# Fitting a nanobody to the side of a helix bundle

How does a binder grip a surface that offers little more than small side chains bordered by charges? Our target, a four helix bundle protein from a Myxococcales bacterium, poses this problem. One helix displays A98, A99 and C102 beside the larger W101 and L103, with D94, R95 and R106 nearby. The adjacent N-terminus offers backbone groups and threonine hydroxyls, which are costly to bury without hydrogen-bond partners.

Target sequence: MTTYELTVDMVRAMRPVLERIARQDPDLARQLRRAAASVPLNVAEGLPSRGRNRGAHLQRALGSARECVACLDVAGALGYASETLVADARARVDRCCAALWCLVHRPRW

Starting nanobody: QVQLVESGGGLVRTGGSLRLSCAASGSVSWAGVFKWYRQAPGLQREWIATIFNEDVVDYASSVEGRFTGSRENEETVYLYLNNLEPEDTAVYYCEVFNLRTQESYWGQGTQVTVSS

Computed backbone of the complex, before any changes:
Amino acid sequence: MTTYELTVDMVRAMRPVLERIARQDPDLARQLRRAAASVPLNVAEGLPSRGRNRGAHLQRALGSARECVACLDVAGALGYASETLVADARARVDRCCAALWCLVHRPRW
Amino acid sequence: QVQLVESGGGLVRTGGSLRLSCAASGSVSWAGVFKWYRQAPGLQREWIATIFNEDVVDYASSVEGRFTGSRENEETVYLYLNNLEPEDTAVYYCEVFNLRTQESYWGQGTQVTVSS
């Protein structure tokens, strides 16, 4: 599975937790939805680009993925969704964060 | 706690091939990034590959085109060593770094010996 495919899979898997959050806090749900959608959009722009444009888009994608983590942590803390549902969504975001971190911080040996 | 075990090393002739395996015991999520290193006698440990997914995979120039890495699942990666040369003789080590927990774990290594 490519990084782009991982990010789309993350957005797909977000649907159940977004539905639960939206019932109690529509503003947080909109924030999470926007951040989640931003991830694959920036990956799609960044991967075929070179130099600063590539780095800038991939860094924005990583930042948006980290924002998804924060939104999920807030939703869990406020009890908007079950611990299991939050953990399942969080695991998908963590996988995307790992892939994006590697792309942004390419080790040069 | 994660423990890594490398396997698949051995003695081969120049031009031969081997498949190395790195298997983790314990919890390694898809957030784990696998790396391969090698250390020849008297030399510093050398990074040779990083493996996460299909498009997050990279190789040192010294092995690019001859070595191929793949990840089977959350806990297992392979390194295919092709067209081996005596200079590839080393102990090969696997590392996993979990980006969520920031923890790093190493295996004990597997010996690869390439004879002329």

Numbering runs sequentially along each chain, without an antibody numbering scheme. All structures and binding outcomes here are computed predictions, not measurements. Substitutions are always in the nanobody, and each mutant is made from and compared with the current lead, initially the starting design.

## Mutant 1

F52->Y/D58->H/Q102->F is computed to be unfavorable. In the lead, CDR2 residue F52 rests on target A98 and A99, D58 grazes target P107, and Q102 in CDR3 has no stable contact. The mutant cannot be placed reliably, so its contacts are unknown. Tyrosine may bring a hydroxyl onto a nonpolar patch, but any of the three changes could be responsible.

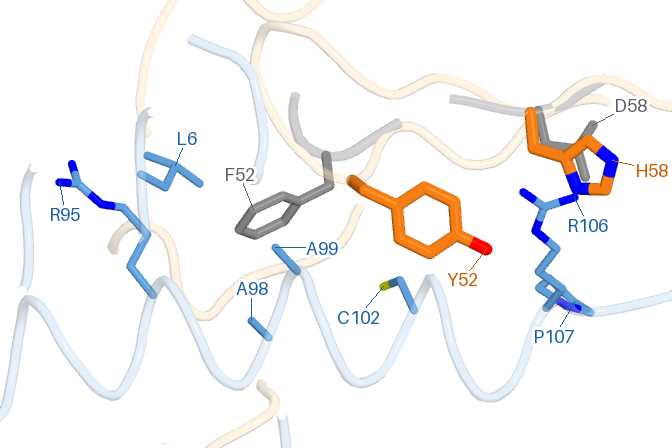
F52->Y/D58->H on the earlier design's pose near target A98, A99 and P107, with old side chains gray, new ones orange and target residues blue. Dashes in these pictures mark polar contacts in a single prediction; some don't hold up in repeat predictions, and the text doesn't count them.

## Mutant 2

For V33->I/F52->I/E54->M, the computed effect is strongly unfavorable. The lead's V33, in CDR1, touches target C102, while E54 lies against target M1 and T2 and hydrogen-bonds to the M1 backbone. No dependable pose emerges. Methionine would remove a repulsion with target E5, but branched isoleucine may cover the target alanines less well than a flat ring.

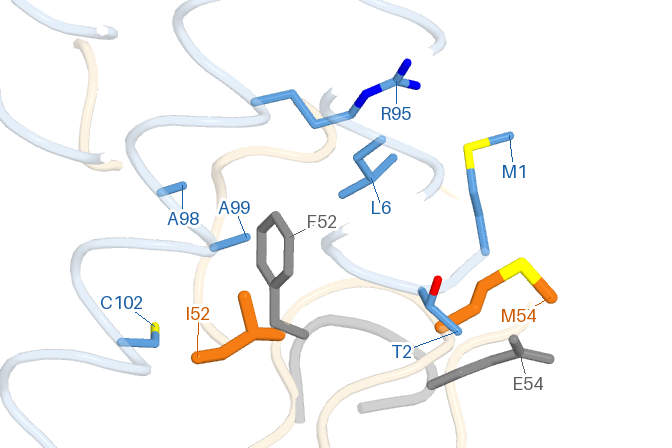
F52->I/E54->M laid onto the earlier pose, beside target M1, T2, A98 and A99.

## Mutant 3

N53->Y/L99->A is also computed to be very unfavorable. N53 in CDR2 normally hydrogen-bonds to target T3 and the M1 backbone, and L99 in CDR3 leans on target A98 and W101. The mutant's placement is uncertain. Replacing a compact amide with a ring while trimming the leucine plausibly disturbs both regions.

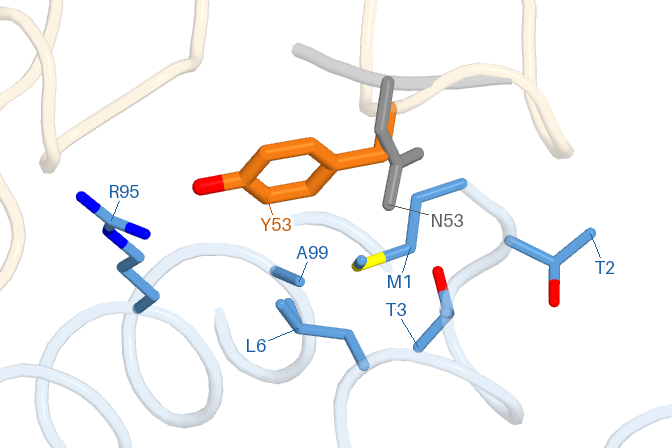
N53->Y near target M1, T2 and T3.

## Mutant 4

The prediction for A31->L/F52->K/N53->P is heavily unfavorable. The lead's A31, in CDR1, only brushes target D94 and A98. No trustworthy complex is obtained, but the chemistry suggests two hazards: lysine puts a charge over the target alanines, and proline removes the hydrogen-bonding amide while constraining the loop.

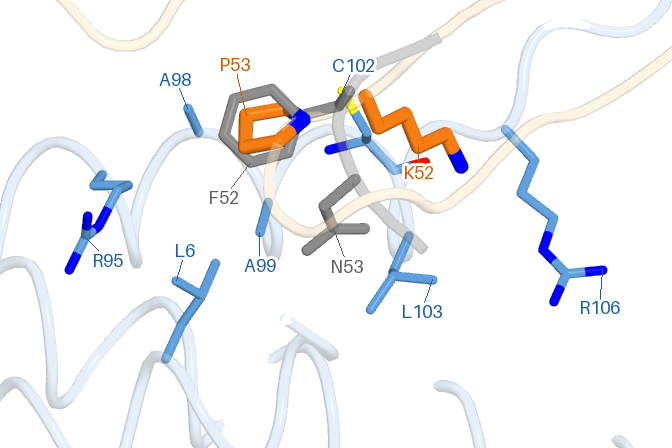
N53->P/F52->K laid onto the earlier pose, near target R95, A98 and A99.

## Mutant 5

A31->V/L99->E is computed to be favorable and becomes the current lead. Valine reaches target R95, which binder W30 stops touching. E99 keeps the leucine's contacts with target A98 and W101, adds C97, and forms a salt bridge with target R66.

Elsewhere, binder E74 pairs with target R95, and binder D55 and D58 engage target R106. Better charge pairing may contribute, though we cannot divide the credit between the substitutions.

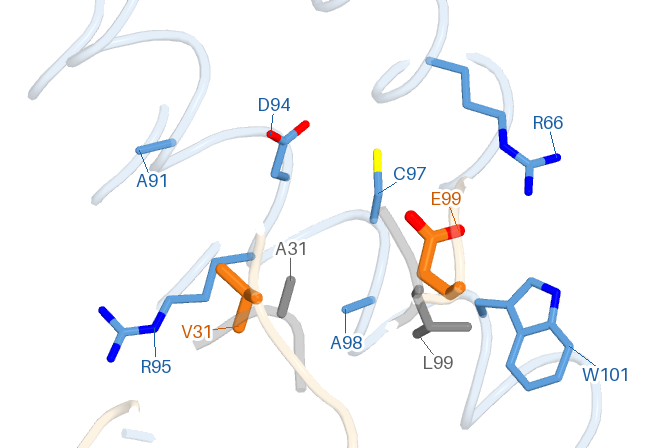
L99->E/A31->V among target R66, R95, C97, A98 and W101.

## Mutant 6

With S29->T/V33->L/F52->S, the computed result is sharply unfavorable. S29 in CDR1 has no lasting contact, V33 meets target C102, and F52 now spans target R95, A98 and A99. The binding mode is unresolved. Serine would leave most of the ring's footprint uncovered, although the longer leucine could also fit poorly.

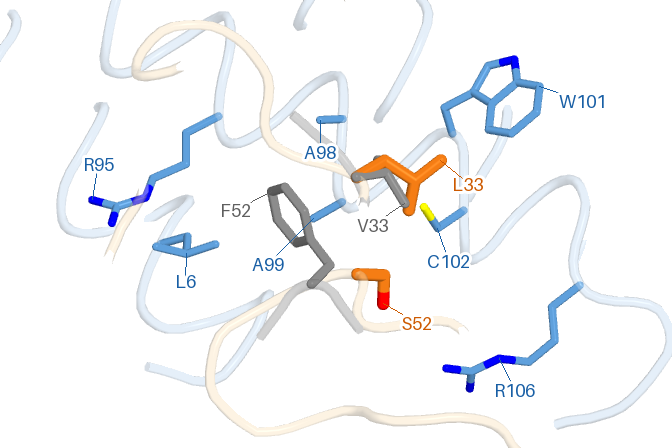
F52->S/V33->L laid onto the earlier pose, near target R95, A98, A99 and C102.

## Mutant 7

D58->F/Y59->W/E99->L is computed to be favorable. Position 58 gives up a salt bridge with target R106, and its new ring lies against both R106 and C102. Y59 only skims target R108, and W59 has no steady partner. The restored L99 touches target A98 and W101 but loses the bridge to R66.

Binder E74 also loses its salt bridge, V31 shifts from target R95 to D94, and framework W47 gains a hydrogen bond to the target R108 backbone. Aromatic packing may outweigh the lost exposed ion pairs, though no mutant isolates it. The current lead now carries V31, F58 and W59.

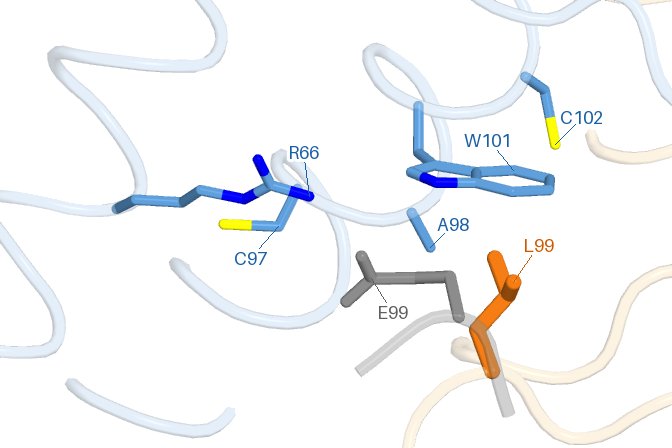
E99->L beside target R66, A98 and W101.

## Mutant 8

V31->E/F58->V is computed to be markedly unfavorable. The lead's V31 sits against target D94 and A98, so glutamate would bring two acids together. Valine at 58 may be too short to span target C102 and R106. Without a reliable pose, both explanations remain inferences.

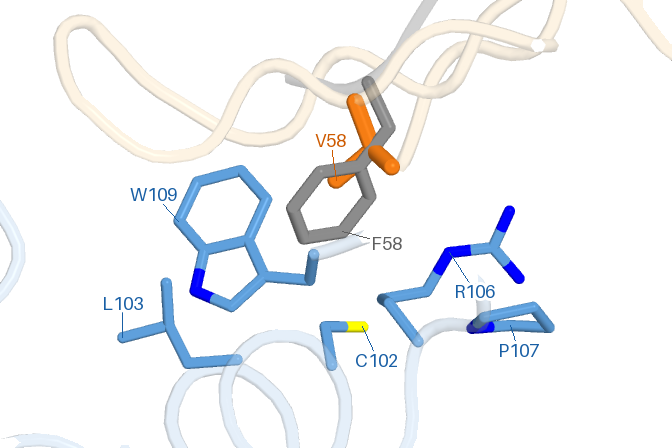
F58->V near target C102, L103 and R106.

## Mutant 9

The computed outcome of W30->Y/N53->H/L99->F is strongly unfavorable. Y30 keeps tryptophan's contact with target R95 and adds a hydrogen bond to the A91 backbone. H53 preserves the hydrogen bonds to target M1 and T3 and also touches T2 and A99. F99 adds target C97 to the leucine's partners.

Binder W47 and T50 lose hydrogen bonds to the backbone of target R108 and P107, respectively. The contacts do not clearly explain so large a decline, and they warn us that touching more residues need not improve a design.

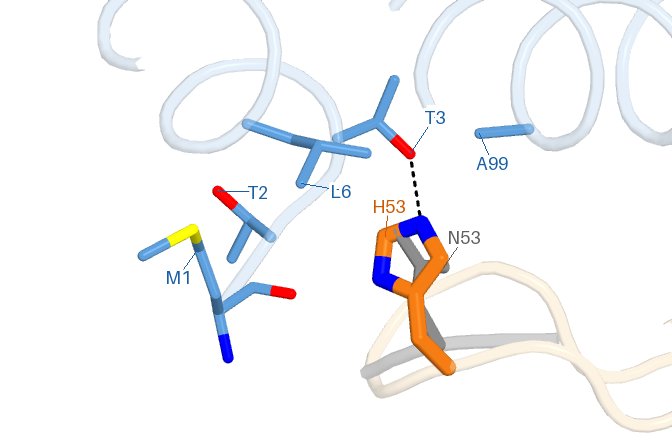
N53->H beside target M1, T2, T3 and A99.

## Mutant 10

T50->I/D55->E is computed to be highly unfavorable, and its pose is uncertain. Both CDR2 positions make hydrogen bonds in the lead: T50 to the backbone of target P107, and D55 to both the backbone and side chain of target T3. Isoleucine lacks a hydroxyl, and glutamate's extra methylene may strain the fit at T3.

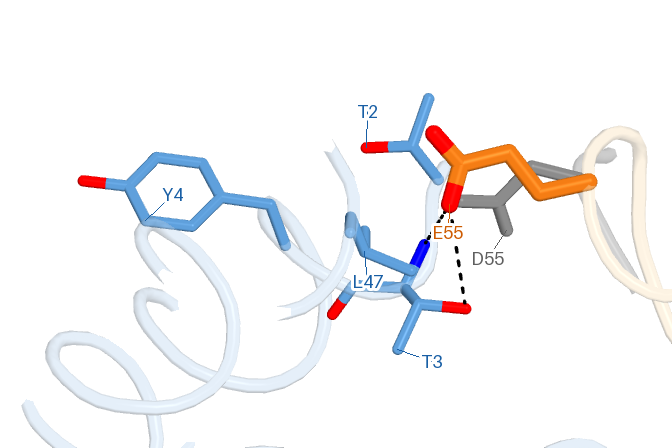
D55->E near target T2, T3 and Y4.

## Mutant 11

On its own, V56->F is computed to be strongly unfavorable. This CDR2 valine nestles against target C102 and L103, whereas the phenylalanine mutant finds no convincing placement. Here we can assign the effect to one substitution. Both side chains are hydrophobic, so the likely problem is that the ring needs more room than the site offers.

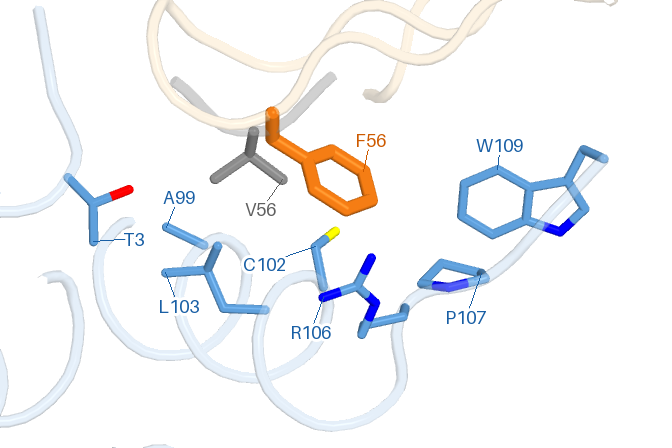
V56->F near target A99, C102 and L103.

## Mutant 12

For K35->E/F58->E, the prediction is again very unfavorable. The lead's K35, in CDR1, lightly touches target R108 and W109, and F58 covers target C102 and R106. Acids might seem suited to these arginines, yet no credible complex results. Possible ion pairs may not repay the loss of the ring's nonpolar surface.

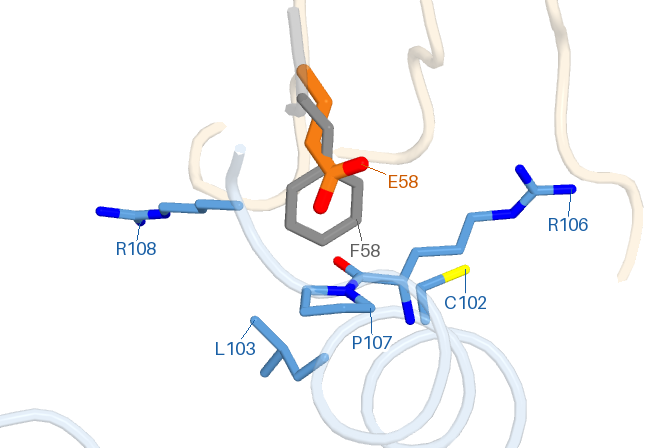
F58->E near target C102, R106 and R108.

## Mutant 13

V31->N/F52->H/D55->E is computed to be deeply unfavorable. N31 hydrogen-bonds to target D94 but loses valine's contact with A98. H52 stays on target A98 and A99 but no longer reaches R95. E55 retains both hydrogen bonds to target T3, so glutamate does not necessarily break them.

Binder W47 and T50 lose their hydrogen bonds to the target's tail, and binder R100 approaches the like-charged target R90. Poorer nonpolar coverage of the helix is one possible cause of the decline.

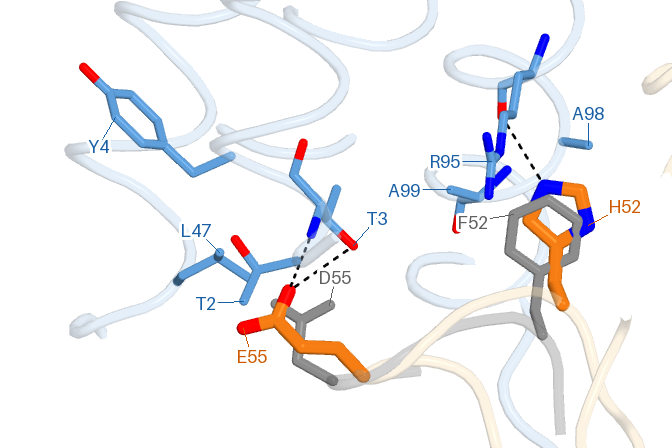
D55->E/F52->H near target T2, T3, R95, A98 and A99.

## Mutant 14

The computed effect of E54->Q/V56->Y is severely unfavorable, with no well-defined pose. The lead's E54 bonds to target M1 backbone to backbone, which glutamine could also do while relieving repulsion from target E5. Suspicion therefore falls on tyrosine, which, like phenylalanine, may crowd target C102 and L103.

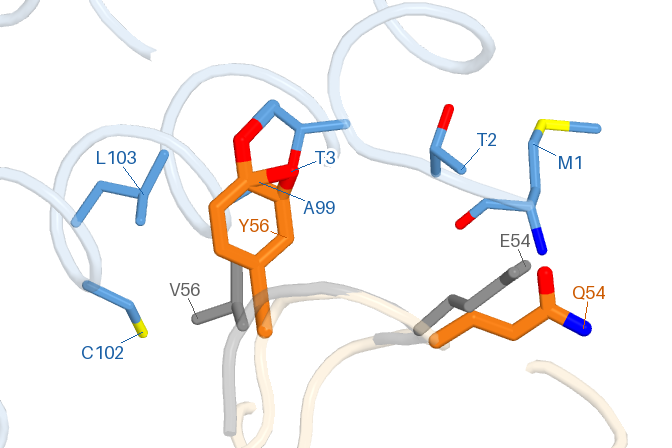
V56->Y/E54->Q near target M1, T2, C102 and L103.

## Mutant 15

V31->A/K35->Q/V56->F is computed to be very unfavorable and cannot be positioned with confidence. Alanine shortens the side chain facing target D94 and A98, and glutamine removes a charge near target R108. Since V56->F is damaging alone in the predictions, we learn little about its companions, except that they do not rescue it.

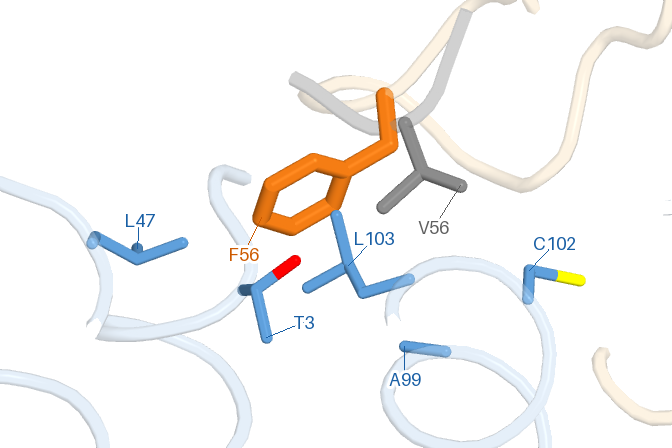
V56->F laid onto the earlier pose, beside target A99, C102 and L103.

## Mutant 16

Though it conserves charge, E54->D/D55->E is computed to be strongly unfavorable. In the lead, these neighbors hold target M1, T2 and T3 through packing and hydrogen bonds. The mutant's arrangement is undetermined. Shortening one acid while lengthening the other may upset the loop's fit, suggesting that geometry matters as well as charge.

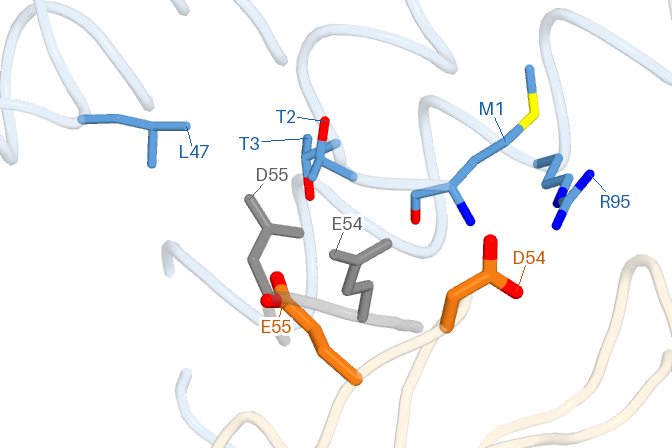
D55->E/E54->D laid onto the earlier pose, near target M1, T2 and T3.

## Mutant 17

V31->I/F52->S/N53->S gives a heavily unfavorable prediction and no reliable pose. Isoleucine adds bulk beside target D94 and A98. The serines replace the ring over target R95, A98 and A99 and the amide bonded to target M1 and T3, and may be too short for either role.

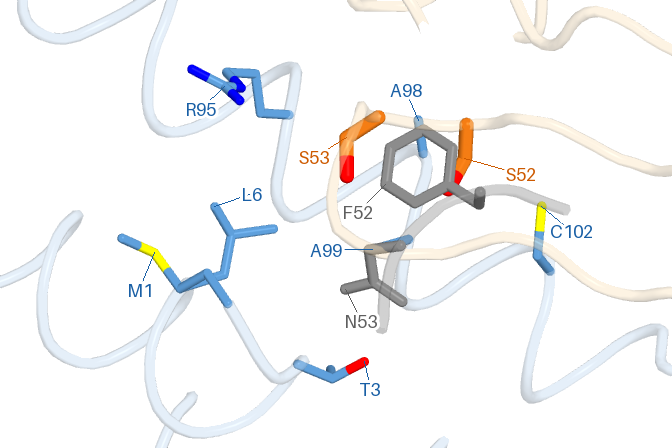
F52->S/N53->S near target M1, T3, R95, A98 and A99.

## Mutant 18

E54->D/F58->W/R100->K is computed to be highly unfavorable. The lead's E54 lies against target T2, F58 against target C102 and R106, and CDR3 residue R100 only just meets target D94. Each substitution stays within its chemical class, yet the complex is unresolved. Tryptophan may be too large, but the cause is not isolated.

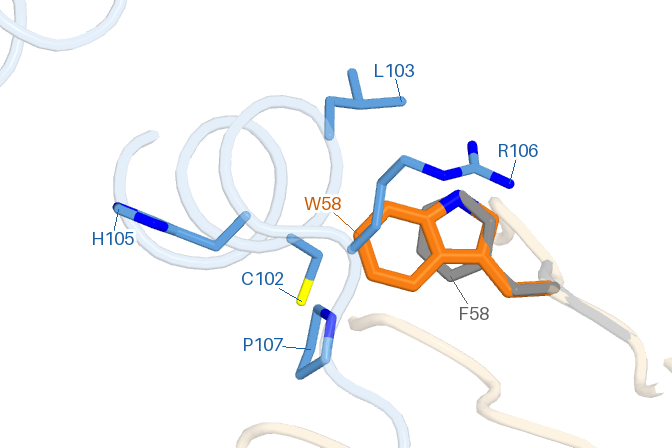
F58->W laid onto the earlier pose, near target C102, L103 and R106.

## Mutant 19

L99->N is computed to be favorable and becomes the current lead. Asparagine touches the same target residues as leucine, A98 and W101. Elsewhere, binder V31 gains contact with target R95, V56 with target A99, and F58 with target L103.

The hydrogen bonds from binder W47 and T50 to the target's tail disappear, so their loss alone is unlikely to explain mutants 9 and 13. Asparagine may let the nanobody settle differently on the helix, but its own contacts do not explain the gain.

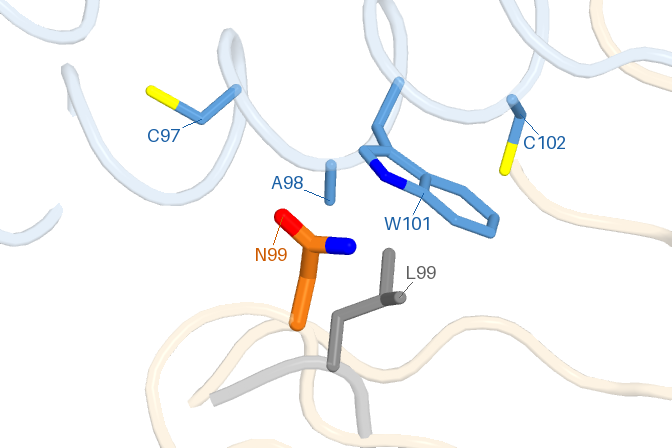
L99->N beside target C97, A98 and W101.

## What the predictions favor

Mutant 19 is the best design overall. It carries A31->V/D58->F/Y59->W/L99->N, has a confidently modelled interface, and is computed to be far more favorable than the start.

Final nanobody: QVQLVESGGGLVRTGGSLRLSCAASGSVSWVGVFKWYRQAPGLQREWIATIFNEDVVFWASSVEGRFTGSRENEETVYLYLNNLEPEDTAVYYCEVFNNRTQESYWGQGTQVTVSS

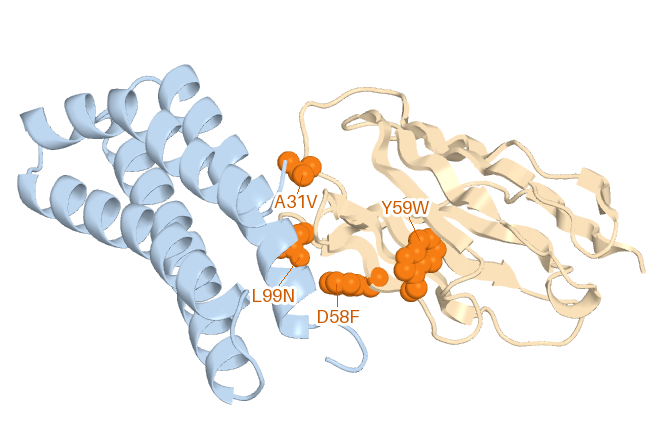
The final complex, with the target pale blue, the binder pale orange and side chains that differ from the start as orange spheres.

The predictions favor a closely fitted nonpolar surface on the target helix. Phenylalanine at binder position 52 covers target R95, A98 and A99, and another at 58 covers target C102, L103 and R106. Compact valines at 31, 33 and 56 fill in around them.

At the target's N-terminus, the favored arrangement is binder N53, E54 and D55, hydrogen-bonding to M1 and T3. In CDR3, asparagine is preferred to leucine at 99, beside target A98 and W101, while R100 forms a salt bridge with target D94.

The clearest thing to avoid is an aromatic ring at binder position 56. Replacing either phenylalanine, altering N53 or lengthening D55 also accompanies poorer predictions, although always alongside other substitutions. On this target, the predictions favor side chains of fitting size and shape over added bulk or charge.